# Replacements in a minibinder against an Asp23/Gls24 family protein

The target is an Asp23/Gls24 family envelope stress response protein from Actinomycetes.

Target sequence: MSERGTLTIEDRVIERIATRAVTELDGLGGTTRLFGDDQAAKVSARVTGETAALDVRLSVEYPLSVASTTESARRHLRQRVGELAGLTVSRVDITVTALRPRAAETRRVR

Starting minibinder: MEIERIDENRIAYRWTIKELRELPEPTDMFRELFKRYPKAELRIPELPDGRLLVEIIVNLSEENQ

Structure prediction before any mutation:
Amino acid sequence: MSERGTLTIEDRVIERIATRAVTELDGLGGTTRLFGDDQAAKVSARVTGETAALDVRLSVEYPLSVASTTESARRHLRQRVGELAGLTVSRVDITVTALRPRAAETRRVR
Amino acid sequence: MEIERIDENRIAYRWTIKELRELPEPTDMFRELFKRYPKAELRIPELPDGRLLVEIIVNLSEENQ
Repeated sequence: MSERGTLTIEDRVIERIATRAVTELDGLGGTTRLFGDDQAAKVSARVTGETAALDVRLSVEYPLSVASTTESARRHLRQRVGELAGLTVSRVDITVTALRPRAAETRRVR
Repeated sequence: MEIERIDENRIAYRWTIKELRELPEPTDMFRELFKRYPKAELRIPELPDGRLLVEIIVNLSEENQ
């Protein structure tokens, strides 16, 4: 829903680029298909001049380090958005919406 | 860890990256918070100087008053 009134065509293009870029990373939410949580990350972008601010919603597979995993995502997003759209990413704010366990079938209660 | 009330219905729990590295199992801690507050958000904002904070924002409006 784009009720903010500032969405532009560039915003939607950047959002699509960034969403695909997250799917390229292992260990992030772009790889899970849990009920109620789609595997695709959700990215909101706000383009101002030649910069973009990104708000990313994703899941992280535990026990991976949230800090390290999200740092990798932040770095990758800057790289891909810069490469594909020519924009400087000024900020990446990441929201982790779920901490999903590594395959539940491997940790059974006995 | 710092605790700040954002407004009447939201509380933020904040850690630096250094603090998280020193916790034995920070992901388990996040899981317990999500279990208690299912609509919580774990945010990792990037500060202007490049430092990262880790925030969990919980919403107390589970009981609307």

All structures and binding outcomes here are computed predictions, not measurements.

1. The first candidate has serine in place of the binder's Leu42, a strand residue that rests against the target's Val96 and shares a backbone hydrogen bond with it. The modelled interface deteriorates sharply, and the starting design remains the incumbent. No reliable pose emerges. Serine could make the same backbone bond, so the likely loss is the nonpolar bulk that supports the pairing.

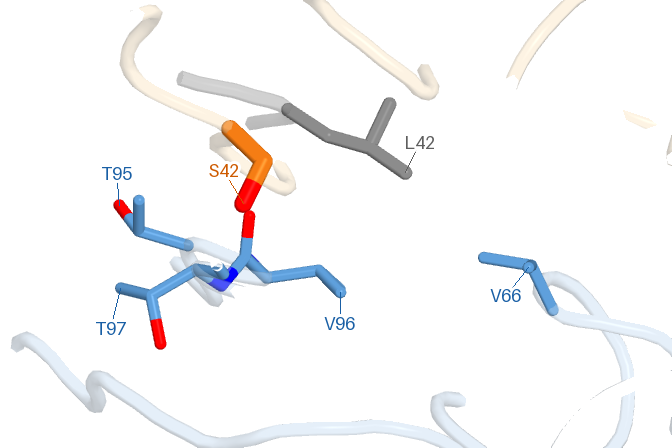
Serine (orange) in place of Leu42 (gray), overlaid on the incumbent's pose, with target Val66, Thr95, Val96 and Thr97 in blue. The close-ups each come from a single predicted structure, whose polar contacts are dashed; the text goes by what most predictions agree on, which may be fewer bonds.

2. Glutamate goes in place of the binder's Pro45, which only grazes the target's Asp93. The result is a large deterioration, with no dependable model of the complex, and proline stays. A carboxylate beside Asp93 may be repelled, and the strand also loses proline's restraint on its backbone.

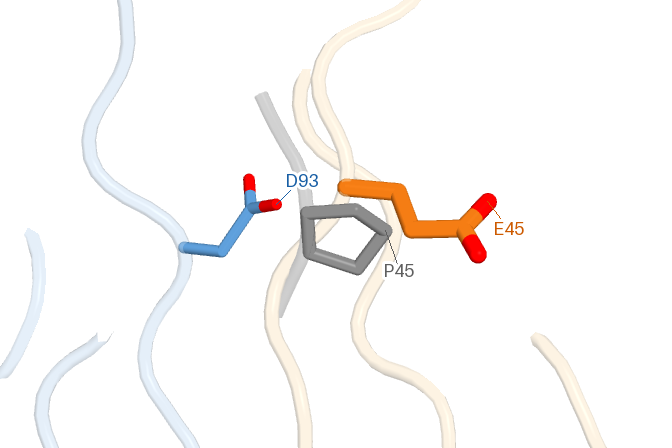
Glutamate in place of Pro45, overlaid on the incumbent's pose beside target Asp93.

3. Next comes lysine in place of the binder's Glu41, which forms a salt bridge with the target's Arg57 and leans on Thr95. The modelled interface deteriorates badly, so the incumbent stands. The candidate cannot be placed with confidence, but reversing the charge presumably turns an attraction to Arg57 into a repulsion.

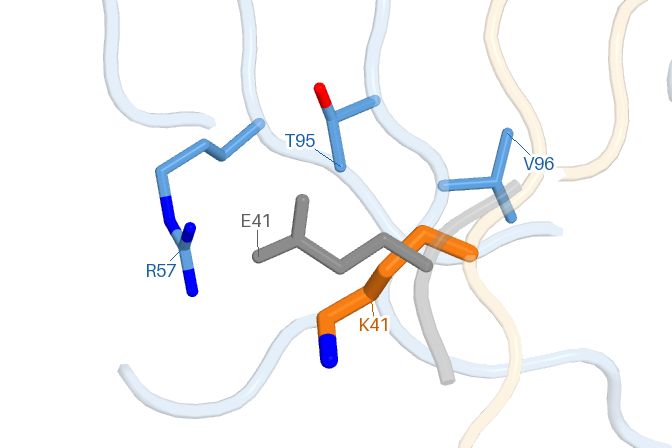
Lysine in place of Glu41, with target Arg57, Thr95 and Val96.

4. This candidate carries phenylalanine in place of the binder's Ile44. The isoleucine side chain touches the target's Thr70, while its backbone hydrogen-bonds to Arg74 and to the main chain of Ile94. The modelled interface is essentially unchanged, and isoleucine is retained. The ring preserves those contacts and also reaches the target's Val66 and Val96, while binder Glu41 loses touch with target Thr95. There seems to be room for a ring, but no net reward for filling it.

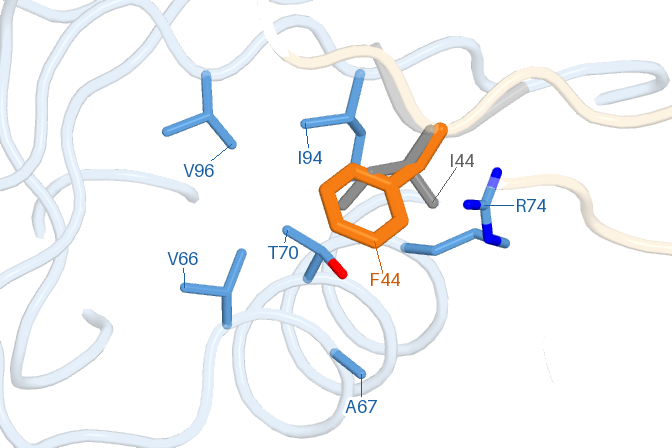
Phenylalanine in place of Ile44, among target Val66, Thr70, Arg74, Ile94 and Val96.

5. The binder now takes asparagine in place of Ile44, again changing the side chain that meets the target's Thr70. Here the modelled interface deteriorates severely, and the replacement is dropped. There is no trustworthy pose to inspect. An amide is probably a poor match for the largely nonpolar surroundings formed by the target's Val66, Ile94 and Val96.

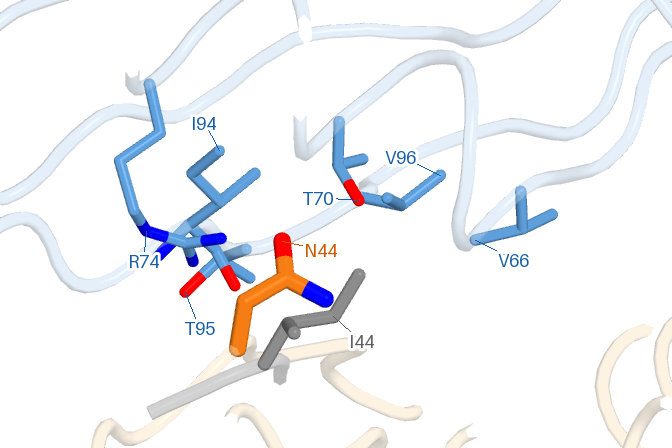
Asparagine in place of Ile44, overlaid on the incumbent's pose near target Val66, Thr70, Ile94 and Val96.

6. Methionine is tried in place of the same Ile44, next to the target's Thr70 and Ile94. A steep deterioration of the modelled interface leaves the incumbent as it is, and no convincing pose is found. Hydrophobicity alone is evidently not enough. Methionine's flexible chain may support the strand less well than branched isoleucine or a rigid ring.

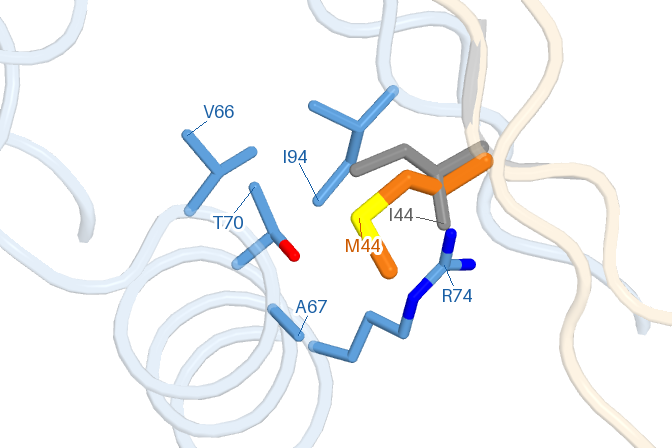
Methionine in place of Ile44, with target Val66, Ala67, Thr70, Arg74 and Ile94.

7. On the binder's second helix, aspartate goes in place of Thr27, which lies against the target's Tyr62. The modelled interface improves greatly, and this candidate becomes the incumbent. Asp27 sits against the target's Ser65 and hydrogen-bonds to the backbone of Val66. Elsewhere, binder Phe34 gains contact with target Ala98, and binder Arg31 gives up its hydrogen bond to Tyr62. Val66 lies at the start of a helix, where exposed backbone NH groups suit a carboxylate, which probably explains the gain.

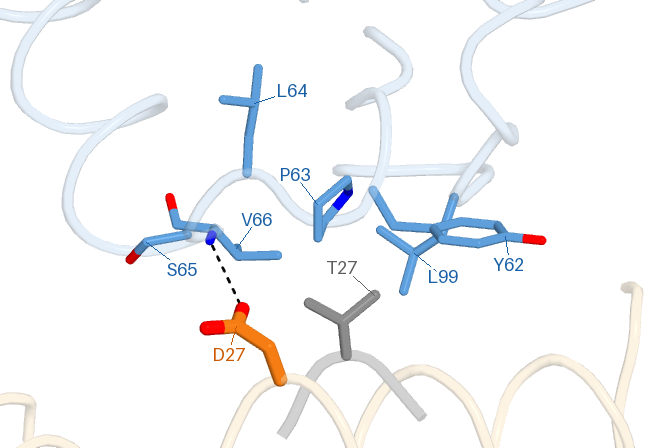
Aspartate in place of Thr27, with target Tyr62, Ser65 and Val66.

8. With Asp27 carried forward, the binder receives threonine in place of Ile44, which contacts the target's Thr70 and pairs with the backbone of Ile94. The modelled interface deteriorates, so isoleucine stays. Threonine keeps both contacts and adds hydrogen bonds to the target's Arg74 and the Ile94 backbone, while binder Glu46 slips off target Arg91. The added polar bonds apparently do not repay the loss of nonpolar surface.

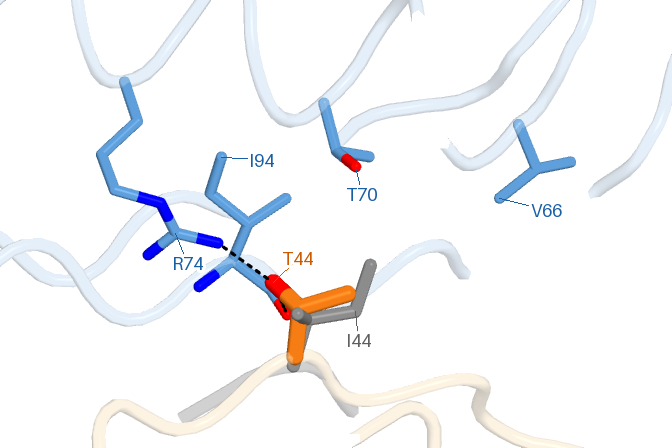
Threonine in place of Ile44, with target Val66, Thr70, Arg74 and Ile94.

9. This candidate combines tyrosine in place of Arg31, leucine in place of Pro45 and phenylalanine in place of the binder's Glu62. Arg31 rests on the target's Tyr62, Pro45 brushes the target's Asp93, and Glu62 sits in a loop with no lasting target contact. The modelled interface improves, and all three enter the incumbent. Tyr31 lies against the target's Tyr62 and Leu99, Leu45 makes fuller contact with Asp93, and binder Asp28 gains a hydrogen bond to Tyr62. The binder's Phe62 finds no steady partner on the target. Better packing at 31 and 45 is a plausible cause, but the contributions cannot be separated.

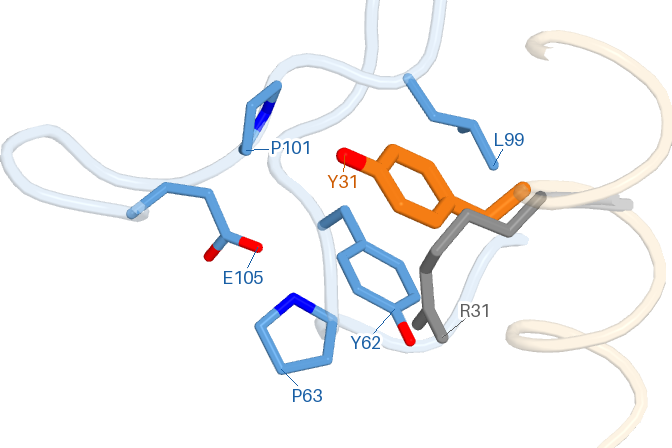
Tyrosine in place of Arg31, with target Tyr62, Pro63, Leu99 and Pro101.

10. Asparagine goes in place of Leu52, which reaches from the binder's fourth strand to the target's Arg74. This time the modelled interface deteriorates, and leucine is kept. Asn52 only skims the target's Glu71 and Arg74. Leucine probably covers the aliphatic part of the arginine side chain, something a small polar amide does poorly.

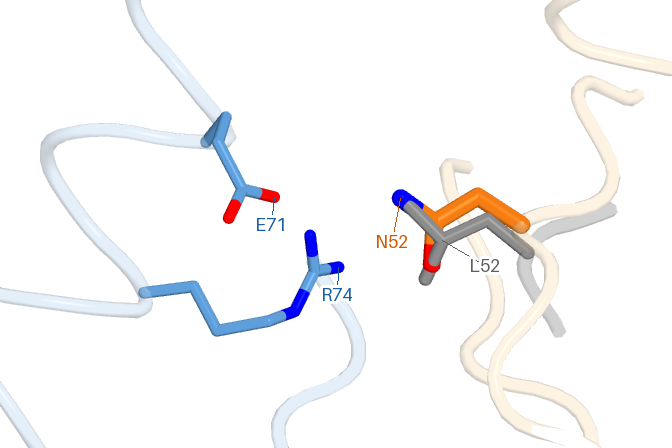
Asparagine in place of Leu52, beside target Glu71 and Arg74.

11. The replacement here is tyrosine in place of the binder's Phe34, whose ring lies along the target's Thr97, Ala98 and Leu99. The modelled interface holds about level, and the incumbent is retained. Tyr34 hydrogen-bonds to the backbone of target Val96 and still touches Thr97 and Leu99, but no longer Ala98. The new bond may just offset the lost packing and the cost of taking a hydroxyl out of water.

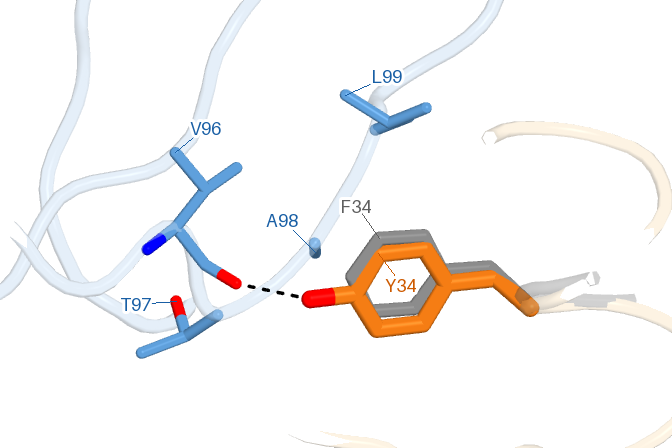
Tyrosine in place of Phe34, along target Val96, Thr97, Ala98 and Leu99.

12. Three binder replacements arrive together: tyrosine in place of Asp27, valine in place of Leu42 and leucine in place of Glu46. On the target, Asp27 engages Ser65 and Val66, and Leu42 meets Val66 and Val96. Glu46 forms salt bridges with Arg74 and Arg78, touches Arg91, and hydrogen-bonds with Val92 and Asp93. The modelled interface deteriorates drastically, and none of the three is kept. Without a credible pose the blame is hard to assign, though removing both well-connected carboxylates is a likely contributor.

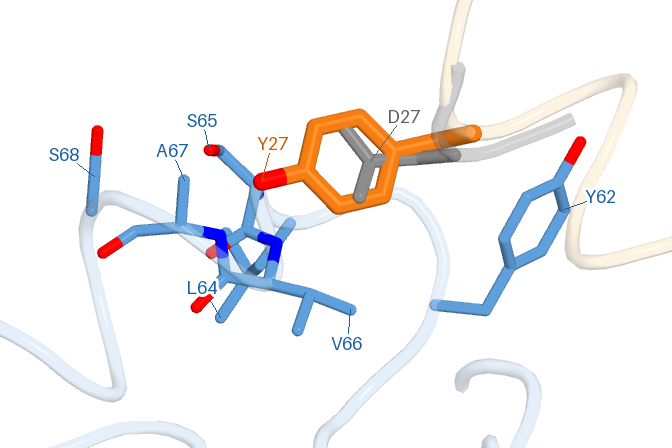
Tyrosine in place of Asp27, overlaid on the incumbent's pose near target Tyr62, Ser65, Val66 and Ala67.

13. Methionine in place of Glu46 is the only change here, at the binder residue that bridges the target's Arg74 and Arg78 and contacts Arg91 through Asp93. The modelled interface deteriorates, and glutamate remains. Met46 manages only a glancing contact with Asp93, although binder Phe34 picks up target Val96. This arginine-rich patch appears to need a charged, hydrogen-bonding partner.

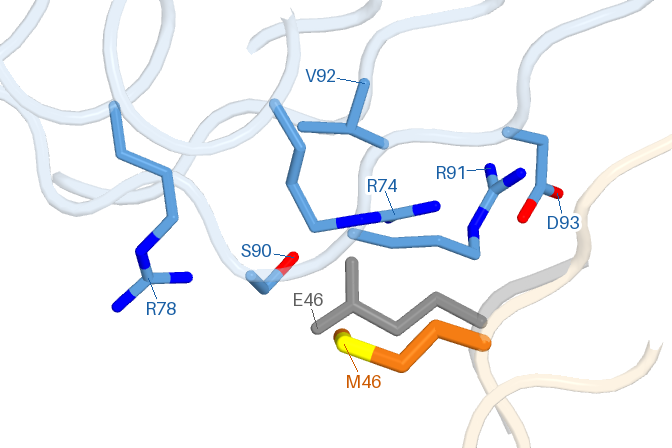
Methionine in place of Glu46, with target Arg74, Arg78, Arg91, Val92 and Asp93.

14. Histidine is put in place of the binder's Ile44, whose steady contact in this incumbent is its backbone pairing with the target's Ile94. The outcome is a deterioration of the modelled interface, so histidine is set aside. It keeps the pairing, hydrogen-bonds to the target's Thr70 and Arg74 and touches Glu71, but binder Leu52 loses its contact with Arg74. As with threonine, extra polar contacts seem a poor trade at this position.

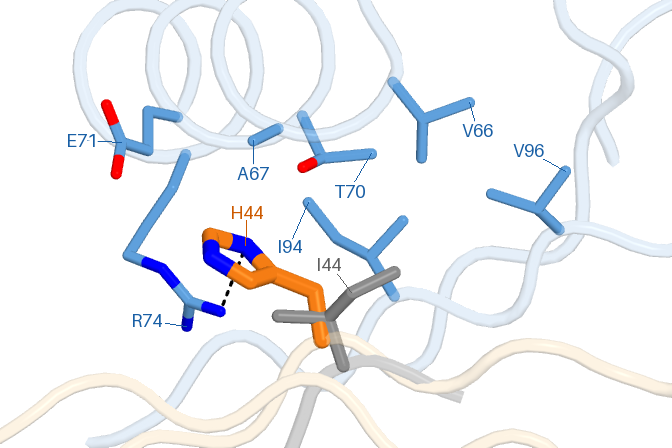
Histidine in place of Ile44, among target Thr70, Glu71, Arg74 and Ile94.

15. Arginine goes in place of the binder's Asp27, which sits against the target's Ser65 and bonds to the Val66 backbone. The modelled interface deteriorates heavily, and aspartate stays. Arg27 instead contacts the target's Pro63 and hydrogen-bonds to its backbone. A long, positive side chain cannot accept a bond from the NH groups at the start of the helix, which fits the proposed role of aspartate.

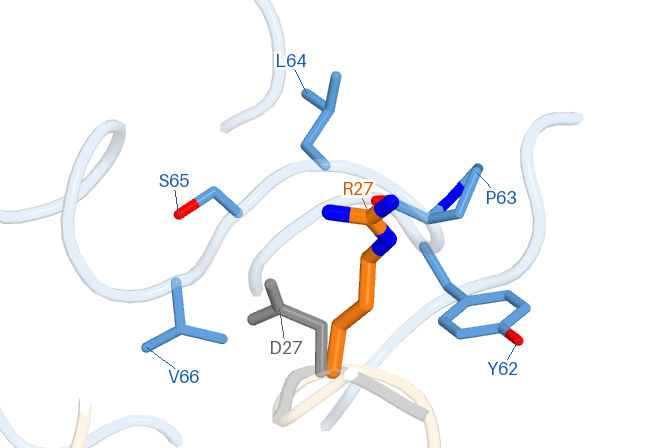
Arginine in place of Asp27, with target Tyr62, Pro63, Ser65 and Val66.

16. This candidate has tyrosine in place of the binder's Leu52, the residue lying against the target's Arg74. The modelled interface deteriorates, leaving the incumbent unchanged. Tyr52 still touches Arg74, and binder Ile44 gains packing against target Ile94, but the salt bridge between binder Glu46 and Arg74 disappears. The larger ring may shift the arginine away from its charged partner.

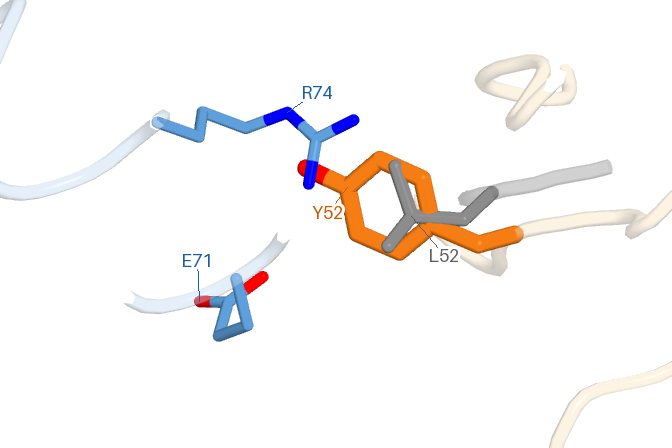
Tyrosine in place of Leu52, beside target Glu71 and Arg74.

17. Tyrosine is introduced in place of Leu33, a residue of the binder's second helix with no persistent target contact. The modelled interface improves, making this candidate the incumbent. Tyr33 has no steady contact with the target either, but its neighbor Phe34 now reaches the target's Val96. The effect may be indirect, through the seating of the helix, though the contacts alone do not establish why.

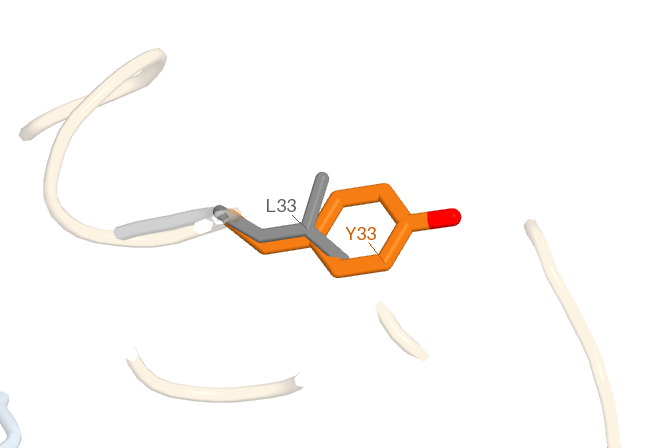
Tyrosine in place of Leu33, with no target residue near enough to be drawn.

18. The binder takes arginine in place of Glu41, the salt-bridge partner of the target's Arg57 and a neighbor of Thr95. With it the modelled interface deteriorates, and glutamate is kept. Arg41 loses both contacts and settles against the target's Thr97. Together with the lysine result, this suggests that a positive charge is unwelcome opposite Arg57.

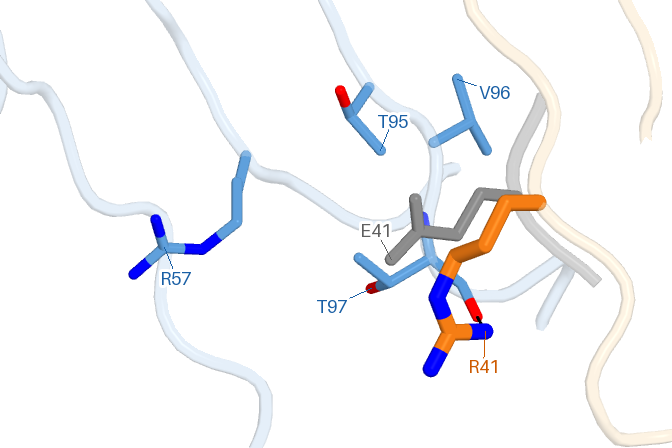
Arginine in place of Glu41, with target Arg57, Thr95 and Thr97.

19. Aspartate goes in place of the binder's Phe34, which now spans the target's Val96 through Leu99. The modelled interface deteriorates sharply, and the incumbent stands. Asp34 retains only Leu99. Binder Tyr31 also loses target Pro101, and binder Glu41 loses target Arg57 and Thr95, while a salt bridge appears between binder Arg21 and target Glu71. Exchanging a broad ring for a small charged group probably unsettles the fit well beyond this position.

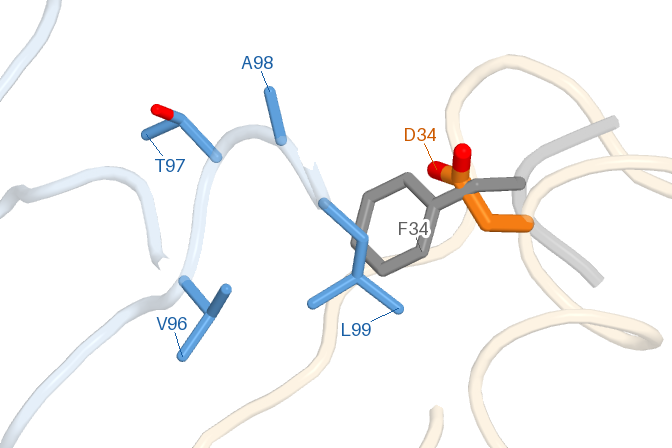
Aspartate in place of Phe34, along target Val96, Thr97, Ala98 and Leu99.

The best design is candidate 17, which differs from the starting binder by Asp27, Tyr31, Tyr33, Leu45 and Phe62. Its modelled interface is greatly improved over the start and is predicted with confidence.

Final sequence: MEIERIDENRIAYRWTIKELRELPEPDDMFYEYFKRYPKAELRILELPDGRLLVEIIVNLSFENQ

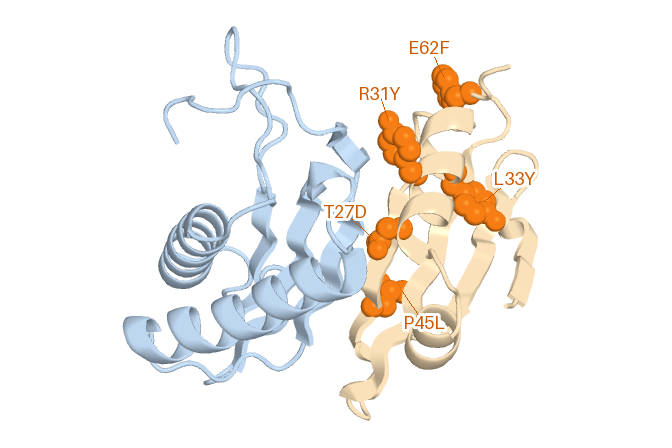
The final complex, with the target in pale blue, the binder in pale orange and the side chains that differ from the start as orange spheres.

The predictions favor a binder that pairs a strand with the target's Ile94 and Val96, through the backbones of binder positions 44 and 42, and carries an acid near each end of it. Binder Glu41 faces the target's Arg57, and binder Glu46 meets its Arg74 and Arg78. Between them, leucine suits position 42, and isoleucine or phenylalanine suits 44. At binder position 52, leucine covers Arg74 while leaving the salt bridge intact.

On the binder's second helix, the predictions favor aspartate at 27, facing the start of the target helix at Val66, and an aromatic ring at 34 over the target strand around Thr97 and Leu99. Tyrosine at 33 helps without steady contact of its own. Binder Tyr31 and Leu45 add packing, but they are supported only as a group with Phe62.

The predictions disfavor positive charge at binder positions 27 and 41, serine at 42, an acid at 34 or 45, and loss of the acid at 46. They also go against asparagine or tyrosine at 52, and against methionine or polar side chains at 44, even polar ones that add hydrogen bonds.